# Tuning a minibinder against a YpoC-like protein

Target, a YpoC-like domain-containing protein from Bacillales: MTGVLTIPVTEQLCHTLFYKKEDSLAVKEECLSVYHPLPPLLYEAAFYNGIPAIRPWENSENCILALMKEWAGQKHQLDRHFSNRDQKAAAEPMKVSIGIFLQLLYWANNKPVNLQSDPGYLAIKPVNLNERLNFILVRPASYHSYIQLSELMSEMEKQYMKMLALDKMKKKRLEN

Starting minibinder, 76 residues: SEIEKRFKEYLDEPRRERFKELVKRSKNSLEALSDILVLIVEVMEEHKDDEEKEEFVDEVFGYFLKRPIEFIVENN

Folding the sequences together gives this model.
């Protein structure tokens, strides 16, 4: 048991796809101080419980790049599962990938994920986010939900990377 | 590529030479890819008042964005 914490789920993280209110996350203590992209919502769980940990939404660039890499791996698995018409095998990678998208979305807006909040108020988001996300959450293991998630992910990655490039451009001009 | 050739038309001579060098280095450098994305945003800002040109430069950004993701995946 050395080095493992059990973190209770709070109201902000309760959703039938992810966690029930009786659930807990088992987390290696090192993850509280060294960023790991999985499991999804680990840092939100620590934050909402008042447990000291890094806060990816406050210094997000390296954390978001790690999420993008993790999505590429999940996408590779999902491509295989759906090409084999194996919707059951797709269920867990889809759950992980939706969690990755939510973290990318909220952290790009400097906020922790809160499943009780309306993401439509976020400044940086894909168009028609609420309808498209609700579509995915109704049938999260379906091929059509995978296609929609892939589109949302690509749109969010592009917006985030444009924001980073703009910030770097402005910093370079100030240094010169 | 045809997108790269068309994008060069948006650049003055010093930036055209820098872009060529960055594209060459980008095969082995995530930093070079990042510098390409910064250059594209710079040009996009210059054309904010021209919707057609801004849309094309946005397309150029999307084209080069695929390279950082592929590079990260391939080098793990």

The site is helical. Target Met161, Ala165, Leu166 and Met169 form a nonpolar strip bordered by Glu157, Lys158, Lys162, Lys168, Lys172 and Arg173. A second stretch of the target contributes Glu61, Leu65, Met68, Lys69 and Ala72. The binder meets this surface mainly with helices 3 and 4.

All structures and binding outcomes here come from computation, and none is a measurement. Each step makes one mutation in the baseline, meaning the best binder design so far.

## 1. Glutamate in place of Arg18

Binder Arg18, on helix 2, sits close to another positive charge, target Lys172. Reversing its charge is predicted to be neutral, and the baseline stays. Glu18 removes the like-charge pairing but finds no steady partner, which suggests that the repulsion costs little.

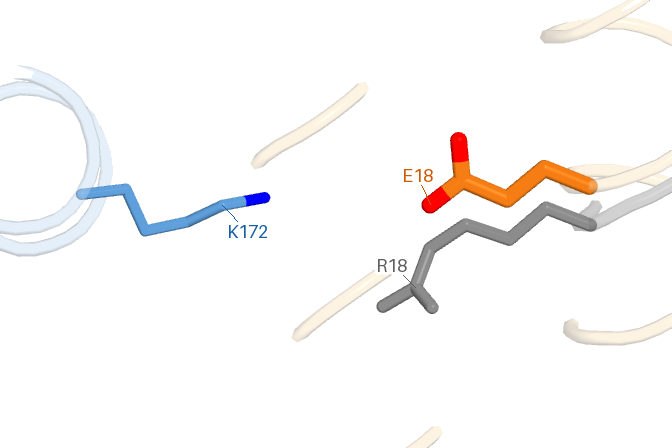
Glutamate (orange) in place of binder Arg18 (gray), with target Lys172 in blue. Here and below, any dashes link polar atoms that lie close in one sampled model; the text follows the consensus of the predictions, so the two can differ.

## 2. Methionine in place of Ile72

Ile72, on binder helix 4, has no lasting contact with the target. With methionine there, predicted affinity is essentially unchanged, so isoleucine stays. Met72 only grazes target Leu65 and Met161, while binder Val73 gains contact with target Lys69. These additions may be too marginal to matter.

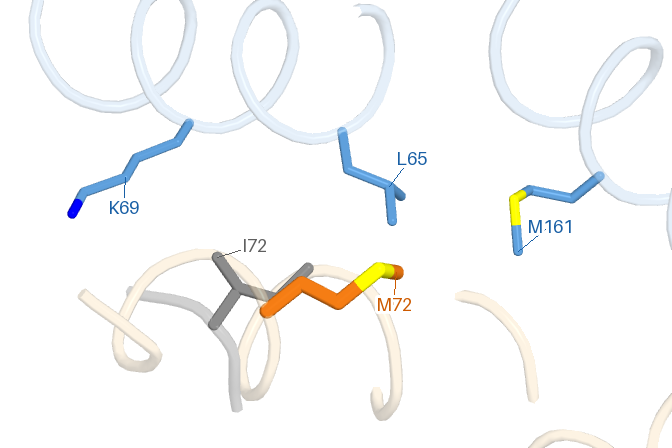
Methionine in place of binder Ile72, with target Leu65, Lys69 and Met161.

## 3. Glutamine in place of Phe61

Binder Phe61, on helix 4, lies against target Lys158, Met161 and Lys162. Glutamine is predicted to impair binding severely and is discarded. The variant cannot be placed reliably on the target, so its contacts are unknown. The ring probably anchors the helix by covering the methionine and the hydrocarbon stems of the lysines, a job that a polar amide does poorly.

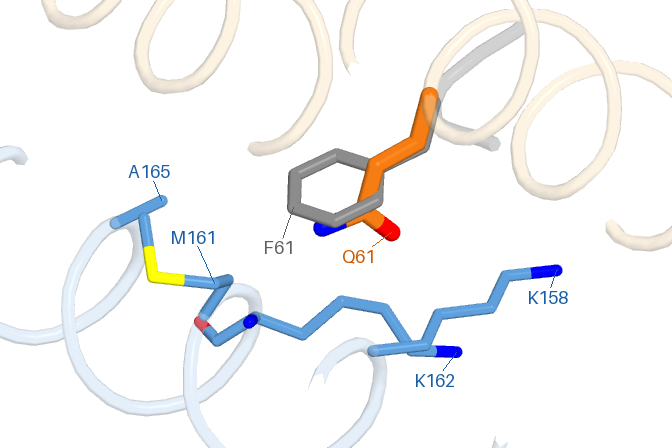
Glutamine in place of binder Phe61, laid onto the baseline's pose, with target Lys158, Met161, Lys162 and Ala165.

## 4. Leucine in place of Ile72

Binder Ile72, still without a steady target partner, is exchanged for its isomer. The variant is about level by the score and is not adopted. Leu72 does rest against target Leu65, but that contact alone appears to add little.

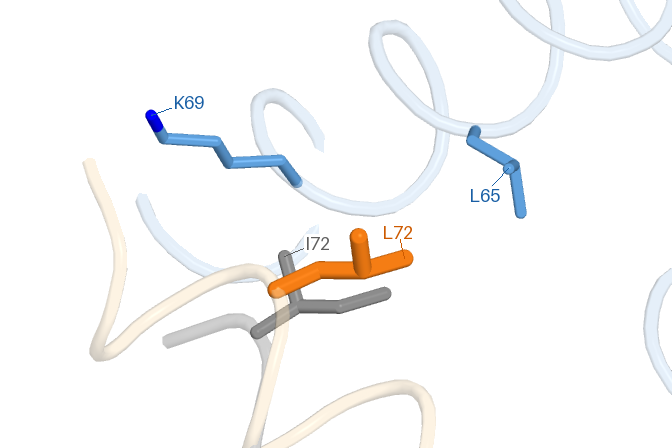
Leucine in place of binder Ile72, with target Leu65 and Lys69.

## 5. Methionine in place of Val38

Val38, on binder helix 3, nestles among target Ala165, Lys168 and Met169. The methionine variant is predicted to bind more weakly, so valine remains. Met38 keeps Ala165 and Lys168 but loses Met169, and binder Ser34 loses its hydrogen bond to target Lys168. A long side chain probably fits badly where the helices approach closely.

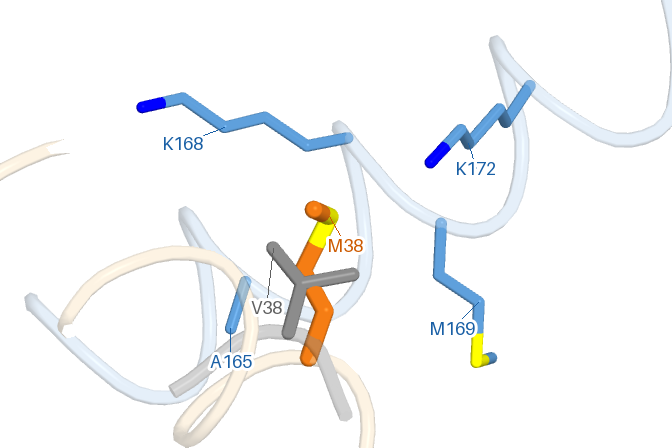
Methionine in place of binder Val38, with target Ala165, Lys168, Met169 and Lys172.

## 6. Alanine in place of Val41

One turn along helix 3, binder Val41 touches target Ala165 and Leu166. Predicted affinity decreases with alanine, and the mutation is dropped. Ala41 reaches the same residues, while binder Phe61 trades target Lys158 for Ala165. The smaller side chain likely buries less nonpolar surface, even with the same partners.

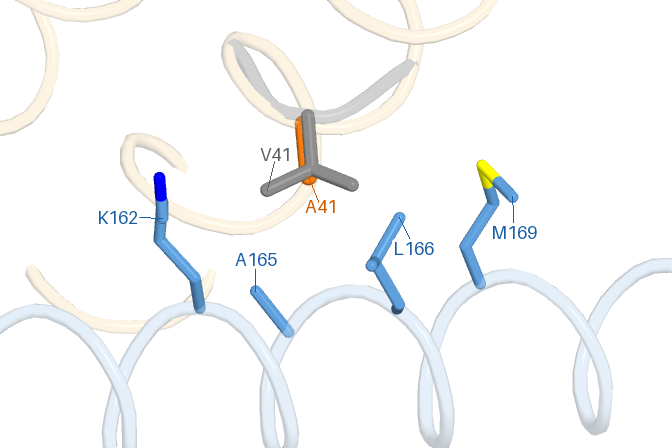
Alanine in place of binder Val41, with target Lys162, Ala165, Leu166 and Met169.

## 7. Glutamate in place of Val73

Binder Val73, near the end of helix 4, only brushes target Ala72. Glutamate is predicted to make no real difference, and the baseline holds. Glu73 settles against Ala72. Presumably this edge position lets the charge stay in water.

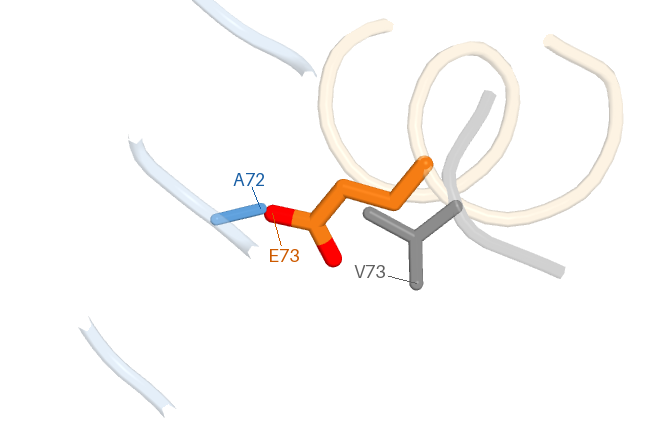
Glutamate in place of binder Val73, with target Ala72.

## 8. Lysine in place of Ser34

Ser34, on binder helix 3, forms a hydrogen bond with target Lys168. Lysine is predicted to improve binding, and this variant becomes the baseline.

Lys34 gives up the hydrogen bond for a salt bridge with target Glu61. Binder Val41 also gains target Met169, and binder Ile72 gains target Leu65. The likely advantage is that lysine can reach an acidic residue on the second stretch of the site, though the added packing may contribute.

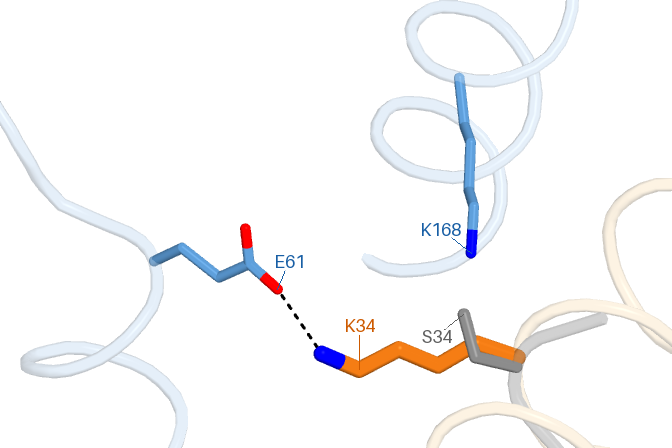
Lysine in place of binder Ser34, with target Glu61 and Lys168.

## 9. Methionine in place of Ile72

In the Lys34 baseline, binder Ile72 rests on target Leu65. Methionine is now predicted to be deleterious and is not kept. Met72 touches both target Leu65 and Met161, but on helix 3, binder Met44 loses target Lys162 and binder Glu45 loses target Leu166. The local gain may come at the cost of how the other helix sits.

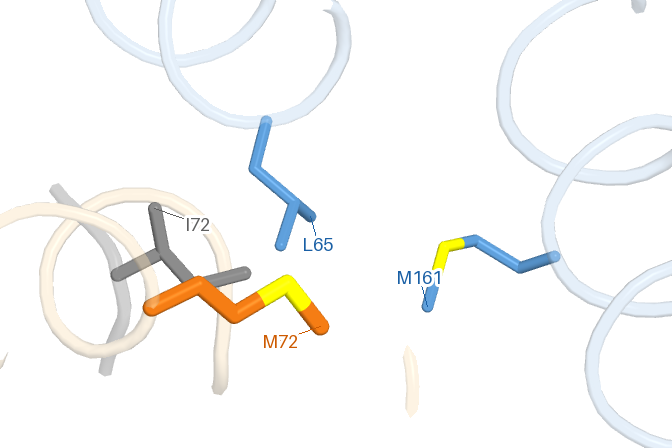
Methionine in place of binder Ile72, with target Leu65 and Met161.

## 10. Lysine in place of Leu65

The binder's own Leu65, on helix 4, lies against target Lys158 and Met161. The lysine variant is far inferior by the score, so leucine stays.

Lys65 keeps those partners and adds a salt bridge with target Glu157. Binder Glu31 and Lys34 also pick up target Lys168, and binder Pro68 meets target Met161. However, binder Val41, Met44 and Glu45 lose target Ala165, Lys162 and Leu166, respectively. A charge at the edge of the nonpolar strip, beside target Lys158, plausibly costs more than the salt bridge repays.

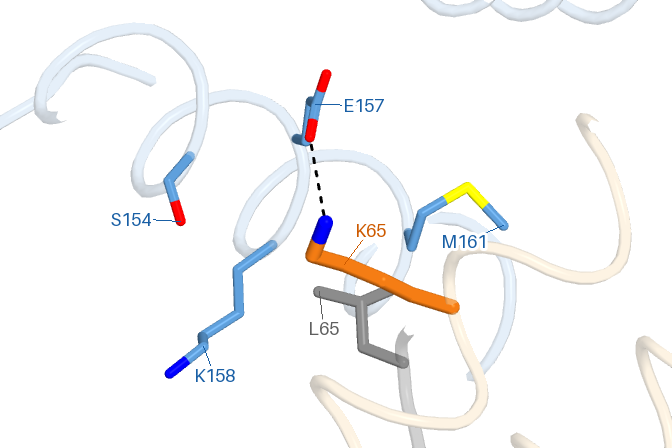
Lysine in place of binder Leu65, with target Ser154, Glu157, Lys158 and Met161.

## 11. Glutamate in place of Val38

Binder Val38 still sits among target Ala165, Lys168 and Met169. Glutamate is predicted to impair binding and is set aside.

Glu38 forms a salt bridge with target Lys172 and a hydrogen bond to the backbone of target Met169, but leaves Ala165. Among other changes, binder Glu42 pairs with target Arg173 and binder Val41 loses target Met169. As with methionine, the longer side chain gives up part of valine's packing, suggesting that a compact fit matters more here than charge pairing.

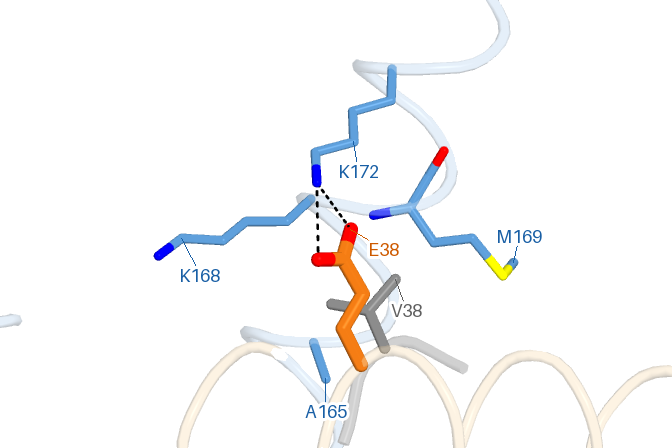
Glutamate in place of binder Val38, with target Ala165, Lys168, Met169 and Lys172.

## 12. Methionine in place of Pro68

Binder Pro68 lies within helix 4 and makes no consistent target contact. Predicted affinity increases with methionine, which joins Lys34 in the baseline.

The new side chain lies against target Met161. Binder Ile69 moves from target Glu157 to target Met68, and binder Ile72 gains target Lys69, while binder Val41 and Val73 lose target Met169 and Ala72, respectively. Extra nonpolar burial is a likely cause. Removing a proline, which lacks the backbone NH used in helical hydrogen bonds, may also help, and this step cannot separate the two effects.

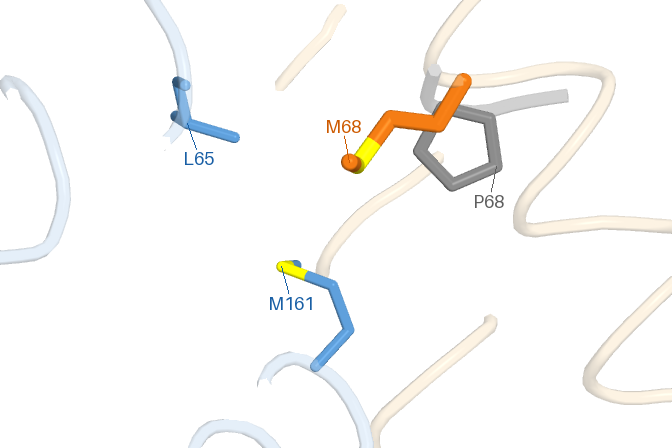
Methionine in place of binder Pro68, with target Leu65 and Met161.

## 13. Leucine in place of Glu45

Glu45, on binder helix 3, leans on target Leu166. Leucine is predicted to be neutral and is not carried forward. Leu45 contacts target Met169 instead, apparently an even trade.

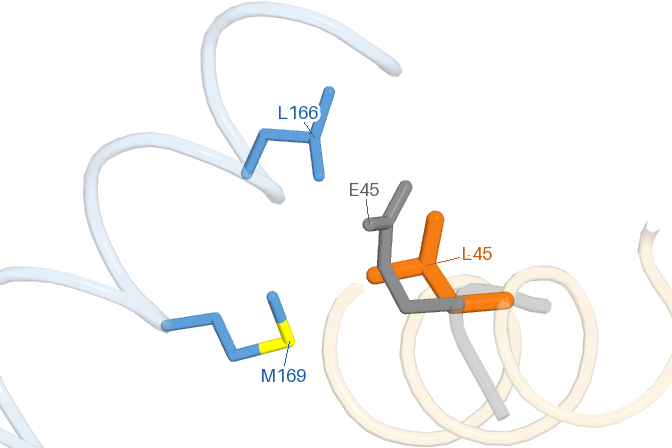
Leucine in place of binder Glu45, with target Leu166 and Met169.

## 14. Proline in place of Phe61

Binder Phe61 still covers target Lys158, Met161 and Lys162. With proline, the design is predicted to bind far more weakly, and phenylalanine is retained.

Pro61 touches only Met161, and the binder shifts on the target. Binder Glu31, Lys34 and Leu37 gain contacts, but Val41, Glu42 and Met44 lose target Leu166, Met169 and Lys162, respectively. Together with step 3, this points to loss of the large nonpolar ring, perhaps compounded here by helix distortion.

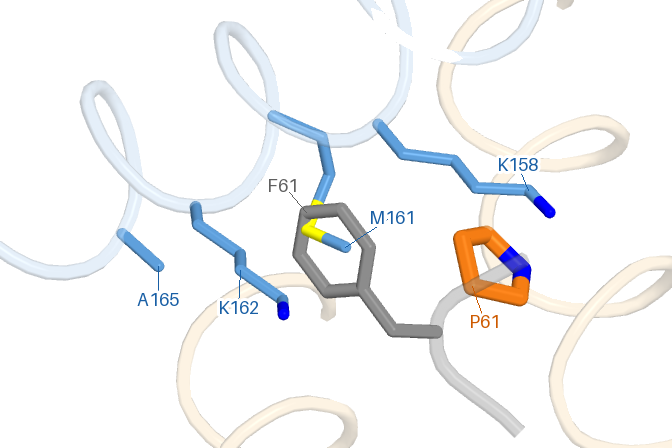
Proline in place of binder Phe61, with target Lys158, Met161, Lys162 and Ala165.

## 15. Glutamate in place of Arg18

Binder Arg18 remains near target Lys172 in the current baseline. Charge reversal again leaves predicted affinity about where it was, so arginine stays. Glu18 makes only glancing contact with Lys172, probably too little for a useful ion pair.

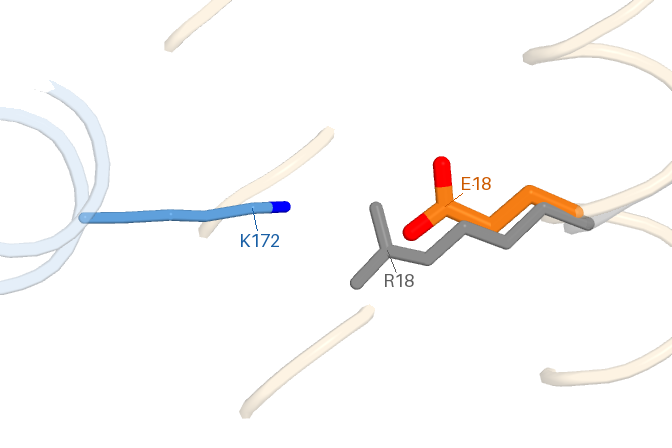
Glutamate in place of binder Arg18, with target Lys172.

## 16. Lysine in place of Leu65

Binder Leu65 now contacts target Glu157, Lys158 and Met161. Lysine is predicted to be deleterious here too, and the baseline is unchanged.

Lys65 keeps these partners, forms a salt bridge with Glu157 and donates a hydrogen bond to target Ser154. Binder Leu37 and Val41 gain target Met161 and Met169, respectively. The contacts alone do not explain the decline. The cost of partly stripping water from a charge would fit both lysine steps at this position.

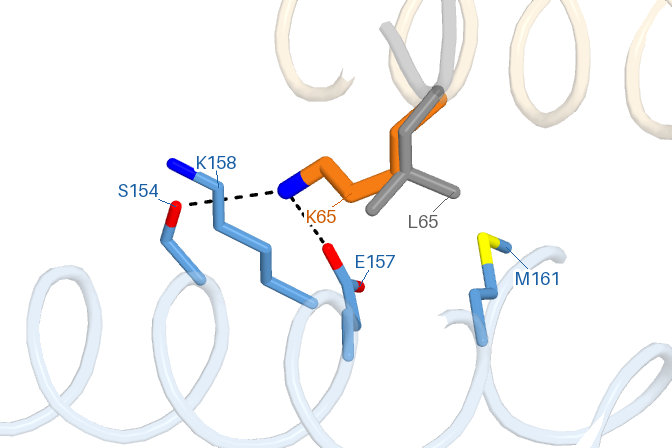
Lysine in place of binder Leu65, with target Ser154, Glu157, Lys158 and Met161.

## 17. Methionine in place of Ile72

Binder Ile72 now touches target Leu65 and Lys69. Methionine is neither superior nor inferior by the score and is not adopted. Met72 keeps only target Leu65. Across three backgrounds, its extra reach seems to offer no advantage.

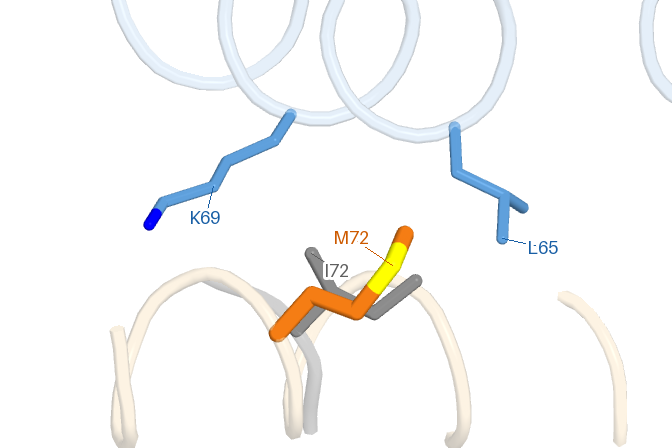
Methionine in place of binder Ile72, with target Leu65 and Lys69.

## 18. Histidine in place of Leu33

Leu33, on binder helix 3, has no persistent target contact. The histidine variant is predicted to bind about as tightly, and leucine stays. His33 does not engage the target either, which likely explains the indifference.

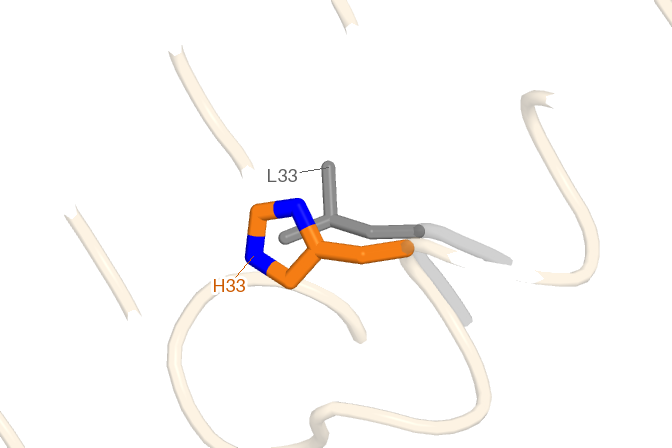
Histidine in place of binder Leu33, with no target residue close enough to draw.

## The resulting design and what the target wants

The best design overall: SEIEKRFKEYLDEPRRERFKELVKRSKNSLEALKDILVLIVEVMEEHKDDEEKEEFVDEVFGYFLKRMIEFIVENN

It carries lysine in place of Ser34 and methionine in place of Pro68. It is far superior to the start by the score, and its interface is predicted with confidence.

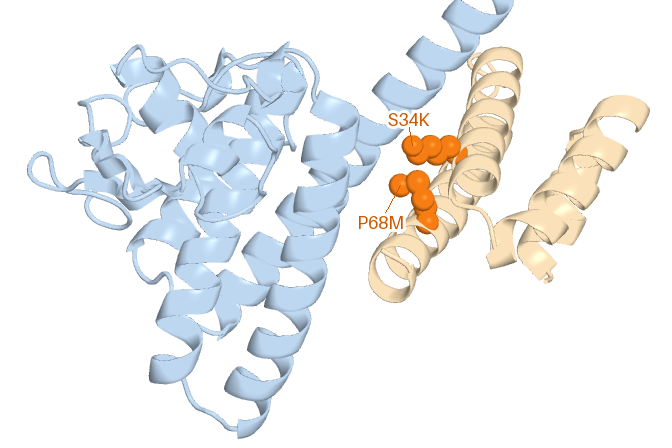
The final complex, with the target pale blue, the binder pale orange, and binder Lys34 and Met68 as orange spheres.

The predictions favor a closely fitted nonpolar center. On binder helix 4, that means an aromatic ring at 61, leucine at 65 and methionine at 68, all gathered around target Met161. On helix 3, it means compact valines at 38 and 41, over target Ala165, Leu166 and Met169. Binder Ile69 and Ile72 extend the packing to target Met68, Leu65 and Lys69.

Charges are favored around the rim, notably binder Lys34 opposite target Glu61. Binder Asp58 also pairs with target Lys158 and Lys162, though no step tests its contribution. The mutations tried at binder positions 18, 33, 45 and 73 are predicted to be neutral.

The predictions argue against removing the binder's ring at 61, lengthening Val38, shrinking Val41, or putting glutamate at 38 or lysine at 65. At those last two positions, even a new salt bridge comes with lower predicted affinity than the nonpolar side chain it replaces.